Researcher: The target is L-threonylcarbamoyladenylate synthase from Mycoplasma: MLKNHEENKAIELLKQNKIIILPTDTIYGLSAVYSLENERQINKIKKADLNKRLIILISSLDQLKDLDIVDQTDKELLLSDQPTTVIFKTKDSSVAVRLVKRQDIKNIINTVGPIISTSVNFHKFEPLKTKIDLENFNKDIVVFFDKELNGSASRIYDSINKKYIR

The starting minibinder is: MDFIVRRYLEILSNPELKAMAEEVFREAREKGNDEIISELRTAFLLYMYGADDDEFRERLKALLREIRSQ

Here is the predicted structure of the unmutated complex.
């Protein structure tokens, strides 16, 4: 787990609208406060389509209220023991949401609100896992490293069409 | 309920993938093939939330082959 001073530093940087690298329950993620501009900037760094959508990490189901979701019927799937991402309909589009279980990241999200997260890699490459590789990904991005993470990608439930898609 | 497909066709920036996806959507609609439209929607969601261009391309090719085999 991250130390208290590391959590506080991550909170400070996120509040400044910085992109940072955080551990998650599964793998390391390029992370920022949720906004379409921050999604666009992370996609630019990854050399991906600027309009790709990133997974939103929340710390509690109460934070769904911040995401303009029109139908929360399947929100209890976020509580599953198996890592589960749920795609919810919004007025004009969709959001993909995952509930974080590790307490250090929950503390950060409780303070700054929902954050976006995606694997640390350029488009088409495998996610980076080692401290050295994560730190070398982009010199302007601060890395919060505690240990190597080898988690599996979450399953994905499409709540709009009521089926698992991954 | 095609709003996902329409939305993501509108914002997809890769012109090759956009043209392929438009072709799948058009041909599936012309044939009234709701299963292919559902598969296209799934392919778009997977692409927009993580799949790379090659994965999306292969799904689109498979859908075109399926439509044209009917």
């Amino acid at each position: 787990m991250l130390k208290n001073h590391e959590e506080n530093k991550a909170i400070e940087l996120l509040k400044q609208n910085k992109i940072i690298i955080l551990p998650t329950d599964t793998i390391y993620g390029l992370s920022a406060v949720y906004s379409l501009e921050n999604e666009r900037q992370i996609n630019k760094i990854k050399k991906a389509d600027l309009n790709k959508r990133l997974i939103i990490l929340i710390s509690s189901l109460d934070q769904l209220k911040d995401l303009d979701i029109v139908d929360q019927t399947d929100k209890e799937l976020l509580l599953s023991d198996q890592p589960t991402t749920v795609i919810f309909k919004t007025k004009d589009s969709s959001v993909a949401v995952r509930l974080v279980k590790r307490q250090d990241i929950k503390n950060i999200i409780n303070t700054v609100g929902p954050i976006i997260s995606t694997s640390v890699n350029f488009h088409k490459f495998e996610p980076l896992k080692t401290k050295i590789d994560l730190e070398n990904f982009n010199k302007d991005i601060v890395v919060f490293f505690d240990k190597e993470l080898n988690g599996s990608a979450s399953r994905i439930y499409d709540s709009i069409n009521k089926k698992y898609i991954r | 309920m095609d709003f996902i497909v329409r939305r993501y066709l509108e914002i997809l920036s890769n012109p090759e993938l956009k043209a392929m996806a438009e072709e799948v959507f058009r041909e599936a609609r012309e044939k009234g093939n709701d299963e292919i439209i559902s598969e296209l929607r799934t392919a778009f969601l997977l692409y927009m939330y993580g799949a790379d261009d090659d994965e999306f391309r292969e799904r689109l090719k498979a859908l075109l082959r399926e439509i044209r085999s009917q």

Modeller: All structures and outcomes here are computed predictions, untested by experiment.

Researcher: What happens with leucine in place of the binder's Phe3 and tyrosine in place of Met48?

Modeller: Predicted affinity is about level, so the starting design remains the parent. Leu3 gives up packing against target Lys89 and Ser93. Tyr48, like methionine, rests on target Asn51 and makes a backbone hydrogen bond to Arg53, which needs no particular side chain.

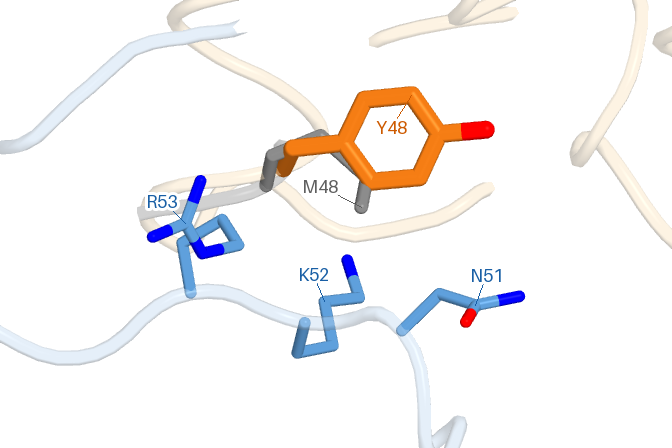
Tyrosine (orange) in place of Met48 (gray), with target Asn51, Lys52 and Arg53 (blue). In every panel, a dashed line is a polar contact in that particular model; some don't hold up in repeat predictions, and the text doesn't count them.

Researcher: And valine in place of Ile11, with glycine in place of Tyr47?

Modeller: The modelled interface deteriorates sharply. Val11 still meets target Asn51 but loses its backbone hydrogen bond, while Gly47 loses both packing and a backbone bond with target Lys52. Glycine may also loosen helix 3.

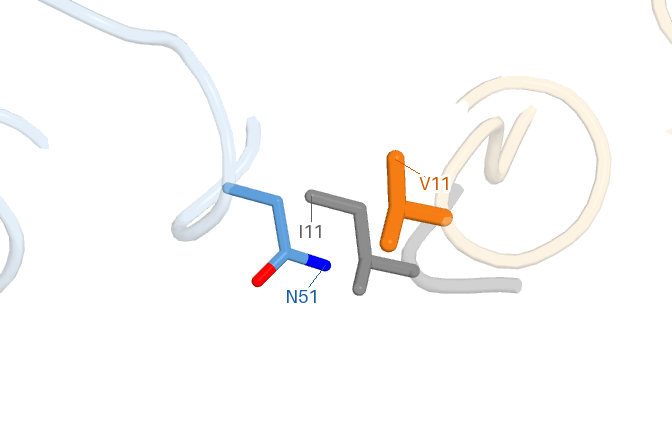
Valine in place of Ile11, with target Asn51.

Researcher: What about tryptophan in place of Met48, leucine in place of Gly50 and lysine in place of Asp54?

Modeller: Predicted affinity decreases greatly. Trp48 keeps the old contacts and Leu50 reaches target Arg166, but the salt bridge from position 54 to target Lys124 disappears. The charge reversal or the added bulk could be responsible.

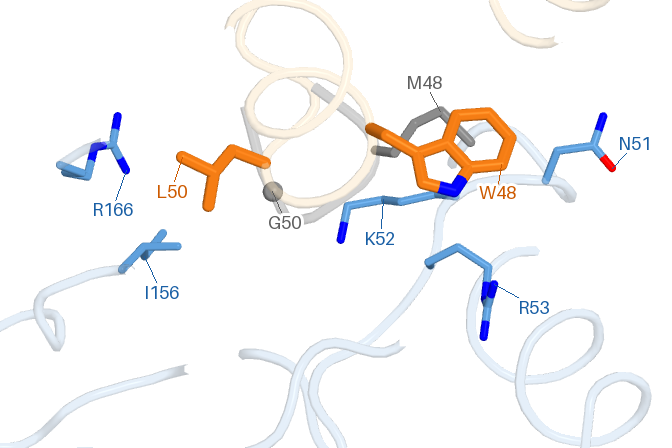
Tryptophan in place of Met48 and leucine in place of Gly50, with target Asn51, Lys52, Arg53 and Arg166.

Researcher: Suppose we have methionine in place of Leu12, aspartate in place of Tyr49 and phenylalanine in place of Asp54?

Modeller: The modelled interaction gets weaker. Tyr49 lies against target Arg53, Leu54, Ile87, Val95 and Ala96 and hydrogen-bonds to Ser94. A small, charged aspartate only grazes this largely nonpolar patch. Phe54 also forfeits the salt bridge, while position 12 stays peripheral.

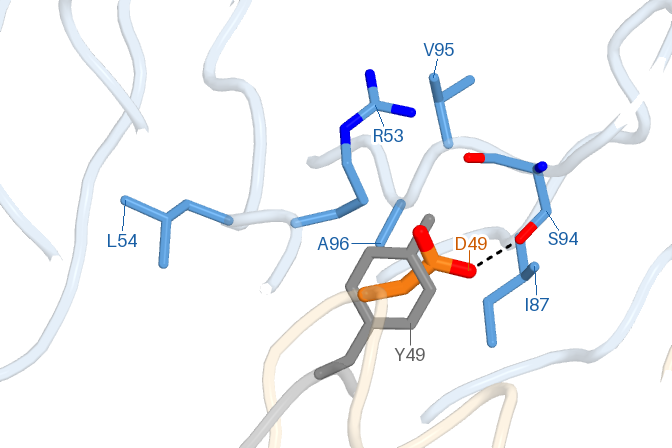
Aspartate in place of Tyr49, with target Arg53, Ile87, Ser94 and Ala96.

Researcher: How about threonine in place of Leu12, aspartate in place of Leu45 and leucine in place of Tyr49?

Modeller: The modelled interface deteriorates severely, and the binder cannot be placed reliably. In the parent, Leu45 and Tyr49 both cover target Ile87, so adding a charge and removing the ring plausibly disrupts that hydrophobic contact.

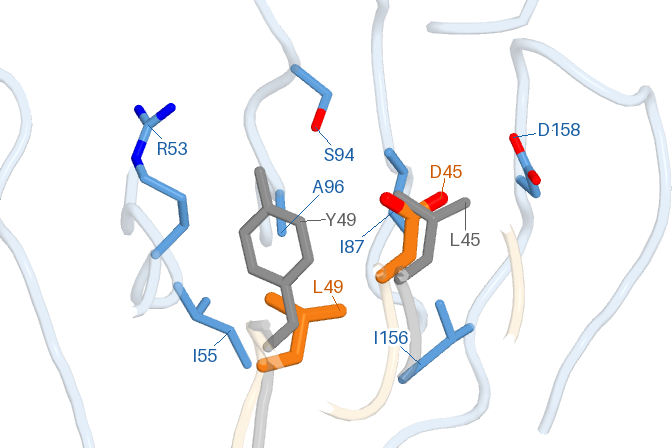
Leucine in place of Tyr49 and aspartate in place of Leu45, with target Arg53, Ile87, Ser94 and Asp158.

Researcher: What comes of leucine in place of Tyr8 and tryptophan in place of Asp54?

Modeller: Predicted affinity decreases. Leucine has no hydroxyl to continue Tyr8's hydrogen bond to target Ser94, and tryptophan cannot form the salt bridge to target Lys124. Neither finds a lasting contact instead.

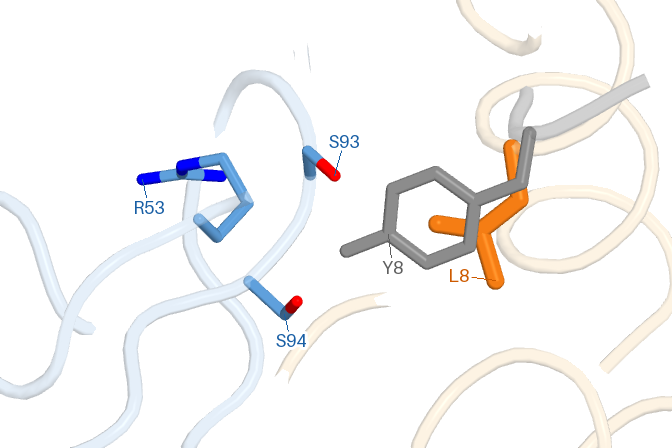
Leucine in place of Tyr8, with target Arg53, Ser93 and Ser94.

Researcher: And histidine in place of Arg7, with threonine in place of Leu46?

Modeller: The modelled interface improves, and this candidate becomes the parent. Arg7 only brushes target Asp92 and Ser93, whereas His7 packs against Ser93 and hydrogen-bonds to it. Binder Tyr8 also engages target Arg53. These gains seem to outweigh Thr46's reduced contact with target Ile165, though neither mutation is tested alone.

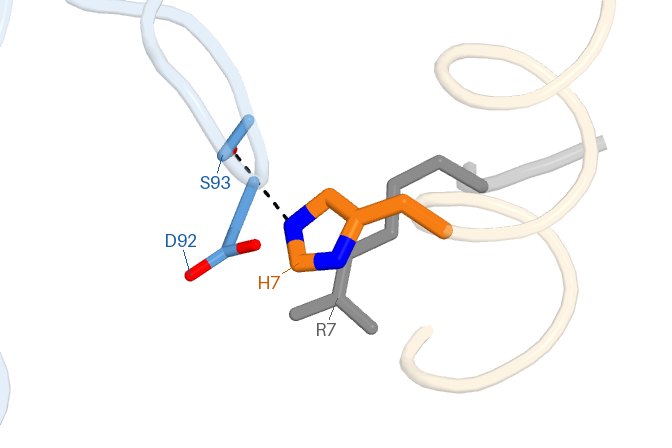
Histidine in place of Arg7, with target Asp92 and Ser93.

Researcher: What about lysine in place of Leu12, valine in place of Ser13 and phenylalanine in place of Tyr49?

Modeller: The modelled interaction gets much weaker, with no dependable bound arrangement. The mutations remove hydroxyls that link Ser13 to target Asp49 and Tyr49 to target Ser94. Either loss could matter.

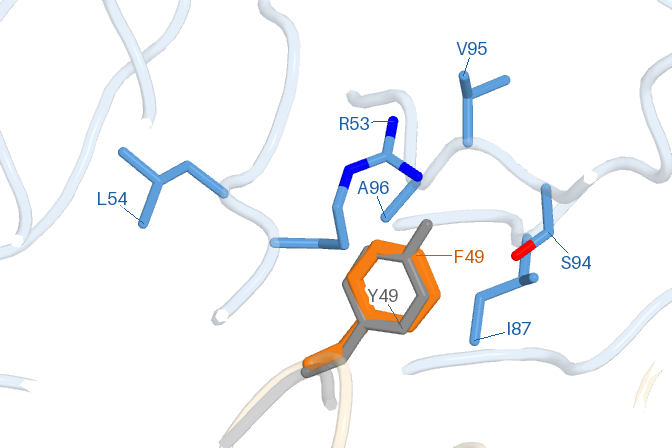
Phenylalanine in place of Tyr49, with target Arg53, Ile87, Ser94 and Ala96.

Researcher: How does a candidate fare with serine in place of Met1, alanine in place of Phe3 and valine in place of Ile4?

Modeller: Predicted affinity increases, and all three carry forward. Ala3 largely withdraws from target Lys89, Lys91 and Asp92, while Val4 trades target Ile160 for Lys89 and keeps Ser93. Ser1 stays off the interface. Smaller side chains may let helix 1 settle better, since His7 now also meets target Asp92.

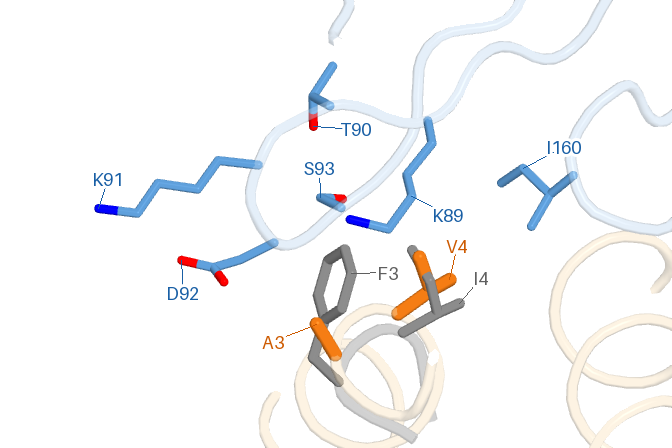
Alanine in place of Phe3 and valine in place of Ile4, with target Lys89, Asp92, Ser93 and Ile160.

Researcher: And glutamine in place of both Glu39 and Thr42, with threonine in place of Tyr49?

Modeller: The modelled interface deteriorates greatly, leaving the binder's position uncertain. Glutamine lacks the charge for Glu39's salt bridge to target Lys163, and Thr42's hydrogen bond to target Asn161 is at risk. Thr49 has a hydroxyl but probably lacks tyrosine's reach.

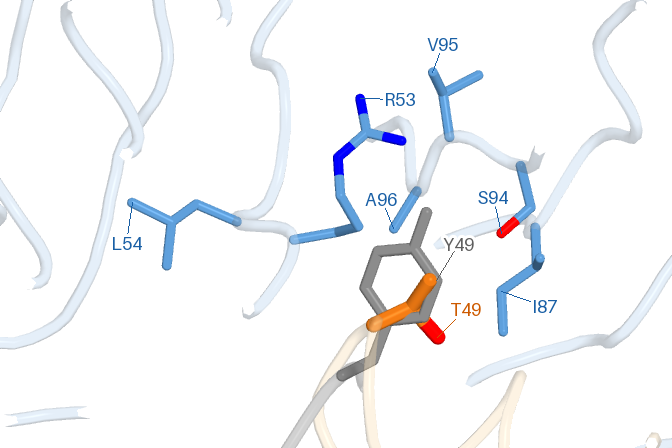
Threonine in place of Tyr49, with target Arg53, Ile87, Ser94 and Ala96.

Researcher: What follows from proline in place of Ser38, phenylalanine in place of Thr46 and methionine in place of Tyr49?

Modeller: A large decrease in predicted affinity, with no trustworthy placement. Methionine cannot reproduce Tyr49's hydrogen bonds to target Ser94 and Ala96. Proline may also distort helix 3, and Phe46 could crowd target Ile165.

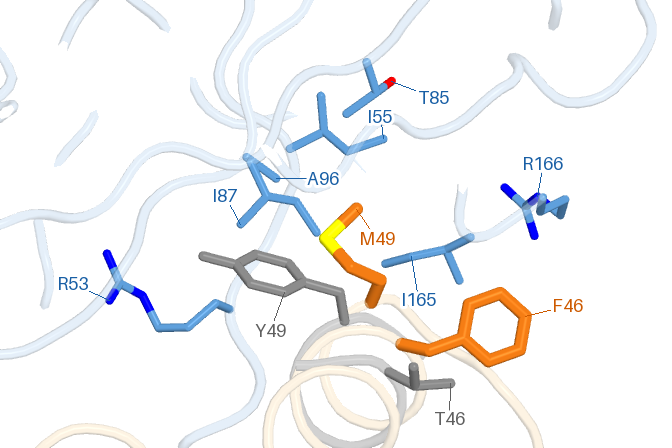
Methionine in place of Tyr49 and phenylalanine in place of Thr46, with target Arg53, Ile87, Ala96 and Ile165.

Researcher: How about proline in place of Ser13 and glutamate in place of Thr46?

Modeller: The modelled interaction gets weaker. Pro13 touches target Asp49 without serine's hydrogen bond. Glu46 makes fuller contact with target Ile165, but a carboxylate is probably a poor partner for that nonpolar side chain.

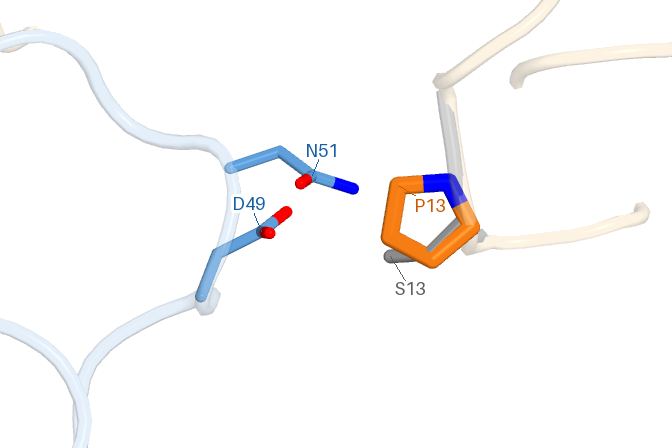
Proline in place of Ser13, with target Asp49 and Asn51.

Researcher: Suppose we have methionine in place of Ala3, alanine in place of Met48 and phenylalanine in place of Tyr49?

Modeller: Predicted affinity decreases steeply, and no clear docking emerges. Alanine removes most of the side chain lying against target Asn51 and Arg53, and Phe49 again lacks the hydroxyl. The ring alone may be insufficient, although both Phe49 candidates carry other mutations.

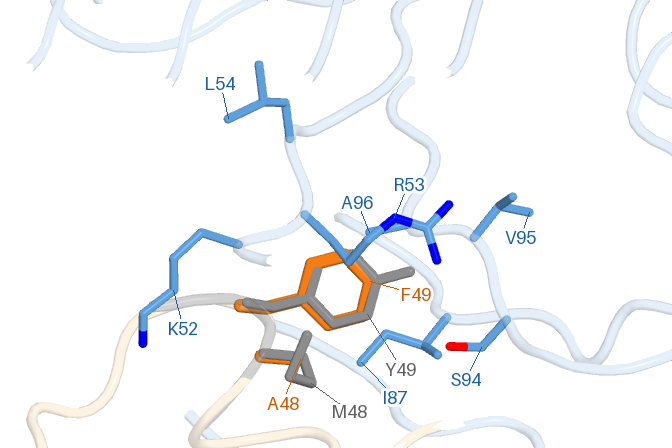
Phenylalanine in place of Tyr49 and alanine in place of Met48, with target Arg53, Ile87, Ser94 and Ala96.

Researcher: What about serine in place of both Tyr8 and Ile11, with glutamate in place of Thr46?

Modeller: The modelled interface deteriorates sharply. Tyr8's hydrogen bonds to target Arg53, Ser93 and Ser94 vanish, presumably because serine is too short. Ser11 retains the backbone bond to target Asn51 but not the packing, and Glu46 again sits against target Ile165.

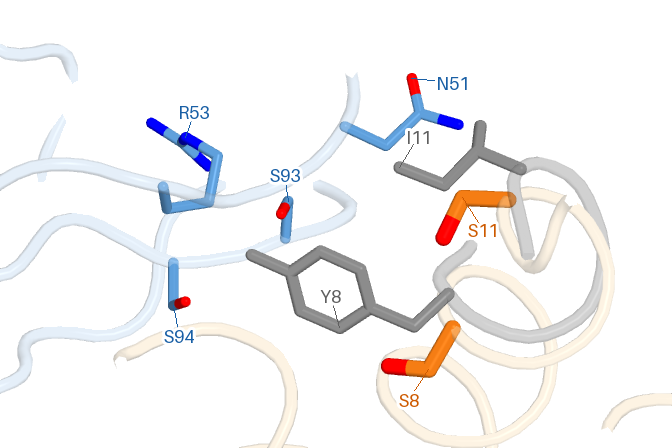
Serine in place of both Tyr8 and Ile11, with target Asn51, Arg53, Ser93 and Ser94.

Researcher: And leucine in place of both Arg41 and Phe44, with lysine in place of Glu66?

Modeller: The modelled interaction gets stronger, making this the parent. Leu41 exchanges arginine's contacts with target Asn161 for hydrophobic packing against Ile160, while the backbone of binder Ser38 picks up a hydrogen bond to Asn161. That may explain the gain, though Leu44 and Lys66, both off the interface, could contribute indirectly.

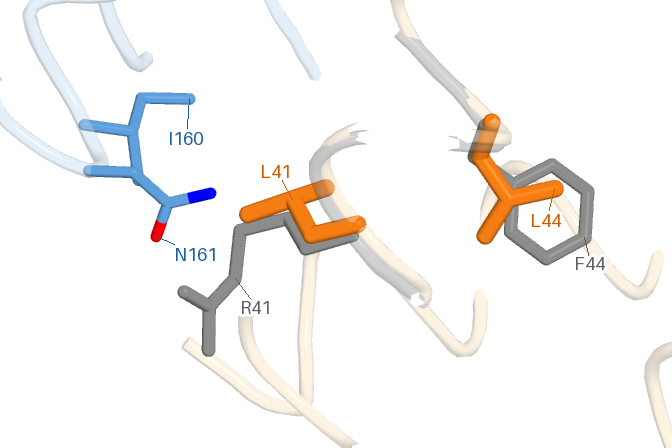
Leucine in place of both Arg41 and Phe44, with target Ile160 and Asn161.

Researcher: What happens with valine in place of Ala3 and tyrosine in place of Ile11?

Modeller: Predicted affinity is essentially unchanged, so the parent stays. Tyr11 preserves isoleucine's packing and backbone bond with target Asn51. Val3 adds contact with target Asp92, without evident benefit.

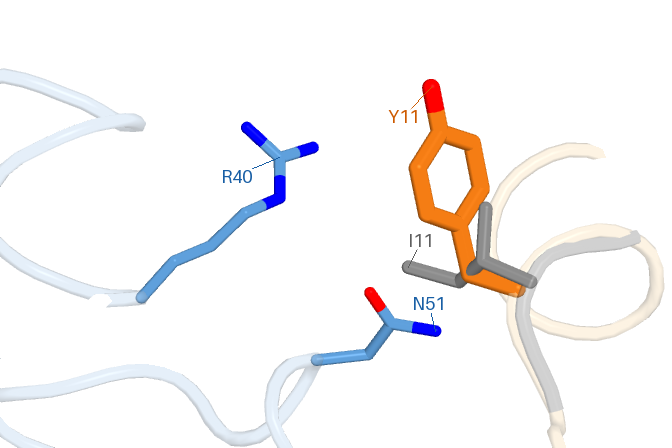
Tyrosine in place of Ile11, with target Arg40 and Asn51.

Researcher: Which design is best overall?

Modeller: The one carrying Ser1, Ala3, Val4, His7, Leu41, Leu44, Thr46 and Lys66. Its interface is confidently modelled, and its predicted affinity is far above the starting design's. Its sequence is: SDAVVRHYLEILSNPELKAMAEEVFREAREKGNDEIISELLTALLTYMYGADDDEFRERLKALLRKIRSQ

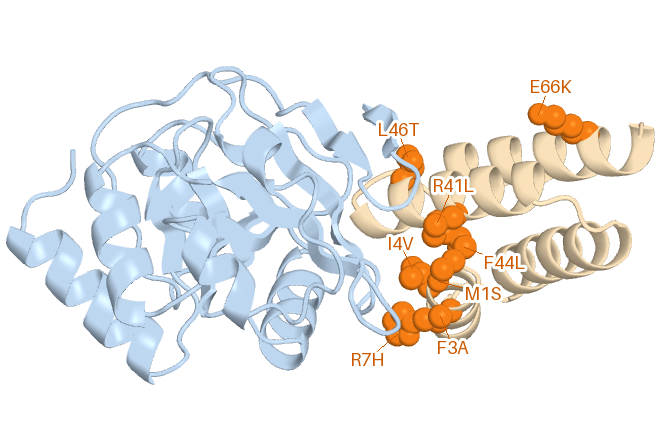
The final complex, with the target pale blue, the binder pale orange and side chains that differ from the start as orange spheres.

Researcher: What does this target want from a binder?

Modeller: The predictions favor tyrosine at binder position 49, packed against target Arg53, Ile87 and Ala96 and hydrogen-bonded to Ser94, with a nonpolar Leu45 alongside. Every candidate replacing Tyr49 fares worse, though always with other mutations present. They also favor Tyr8 reaching target Arg53, Ser93 and Ser94, with His7 against Ser93 and compact residues at binder positions 3 and 4.

Along the target loop from Asp49 to Arg53, they favor a hydroxyl at binder position 13 and substantial side chains at 11, 47 and 48, where packing accompanies backbone hydrogen bonds. Tyrosine appears tolerated at 11 and 48. Elsewhere, binder Leu41 suits target Ile160, while the small, polar Ser38 and Thr42 suit target Asn161.

The likely things to avoid, inferred from combined mutations, are acidic residues facing target Ile87 or Ile165, glycine or proline within helix 3, and losing the hydroxyls at binder positions 8, 13 and 49. Replacing binder Asp54 also accompanies lower predicted affinity, although its salt bridge is not among the final design's contacts.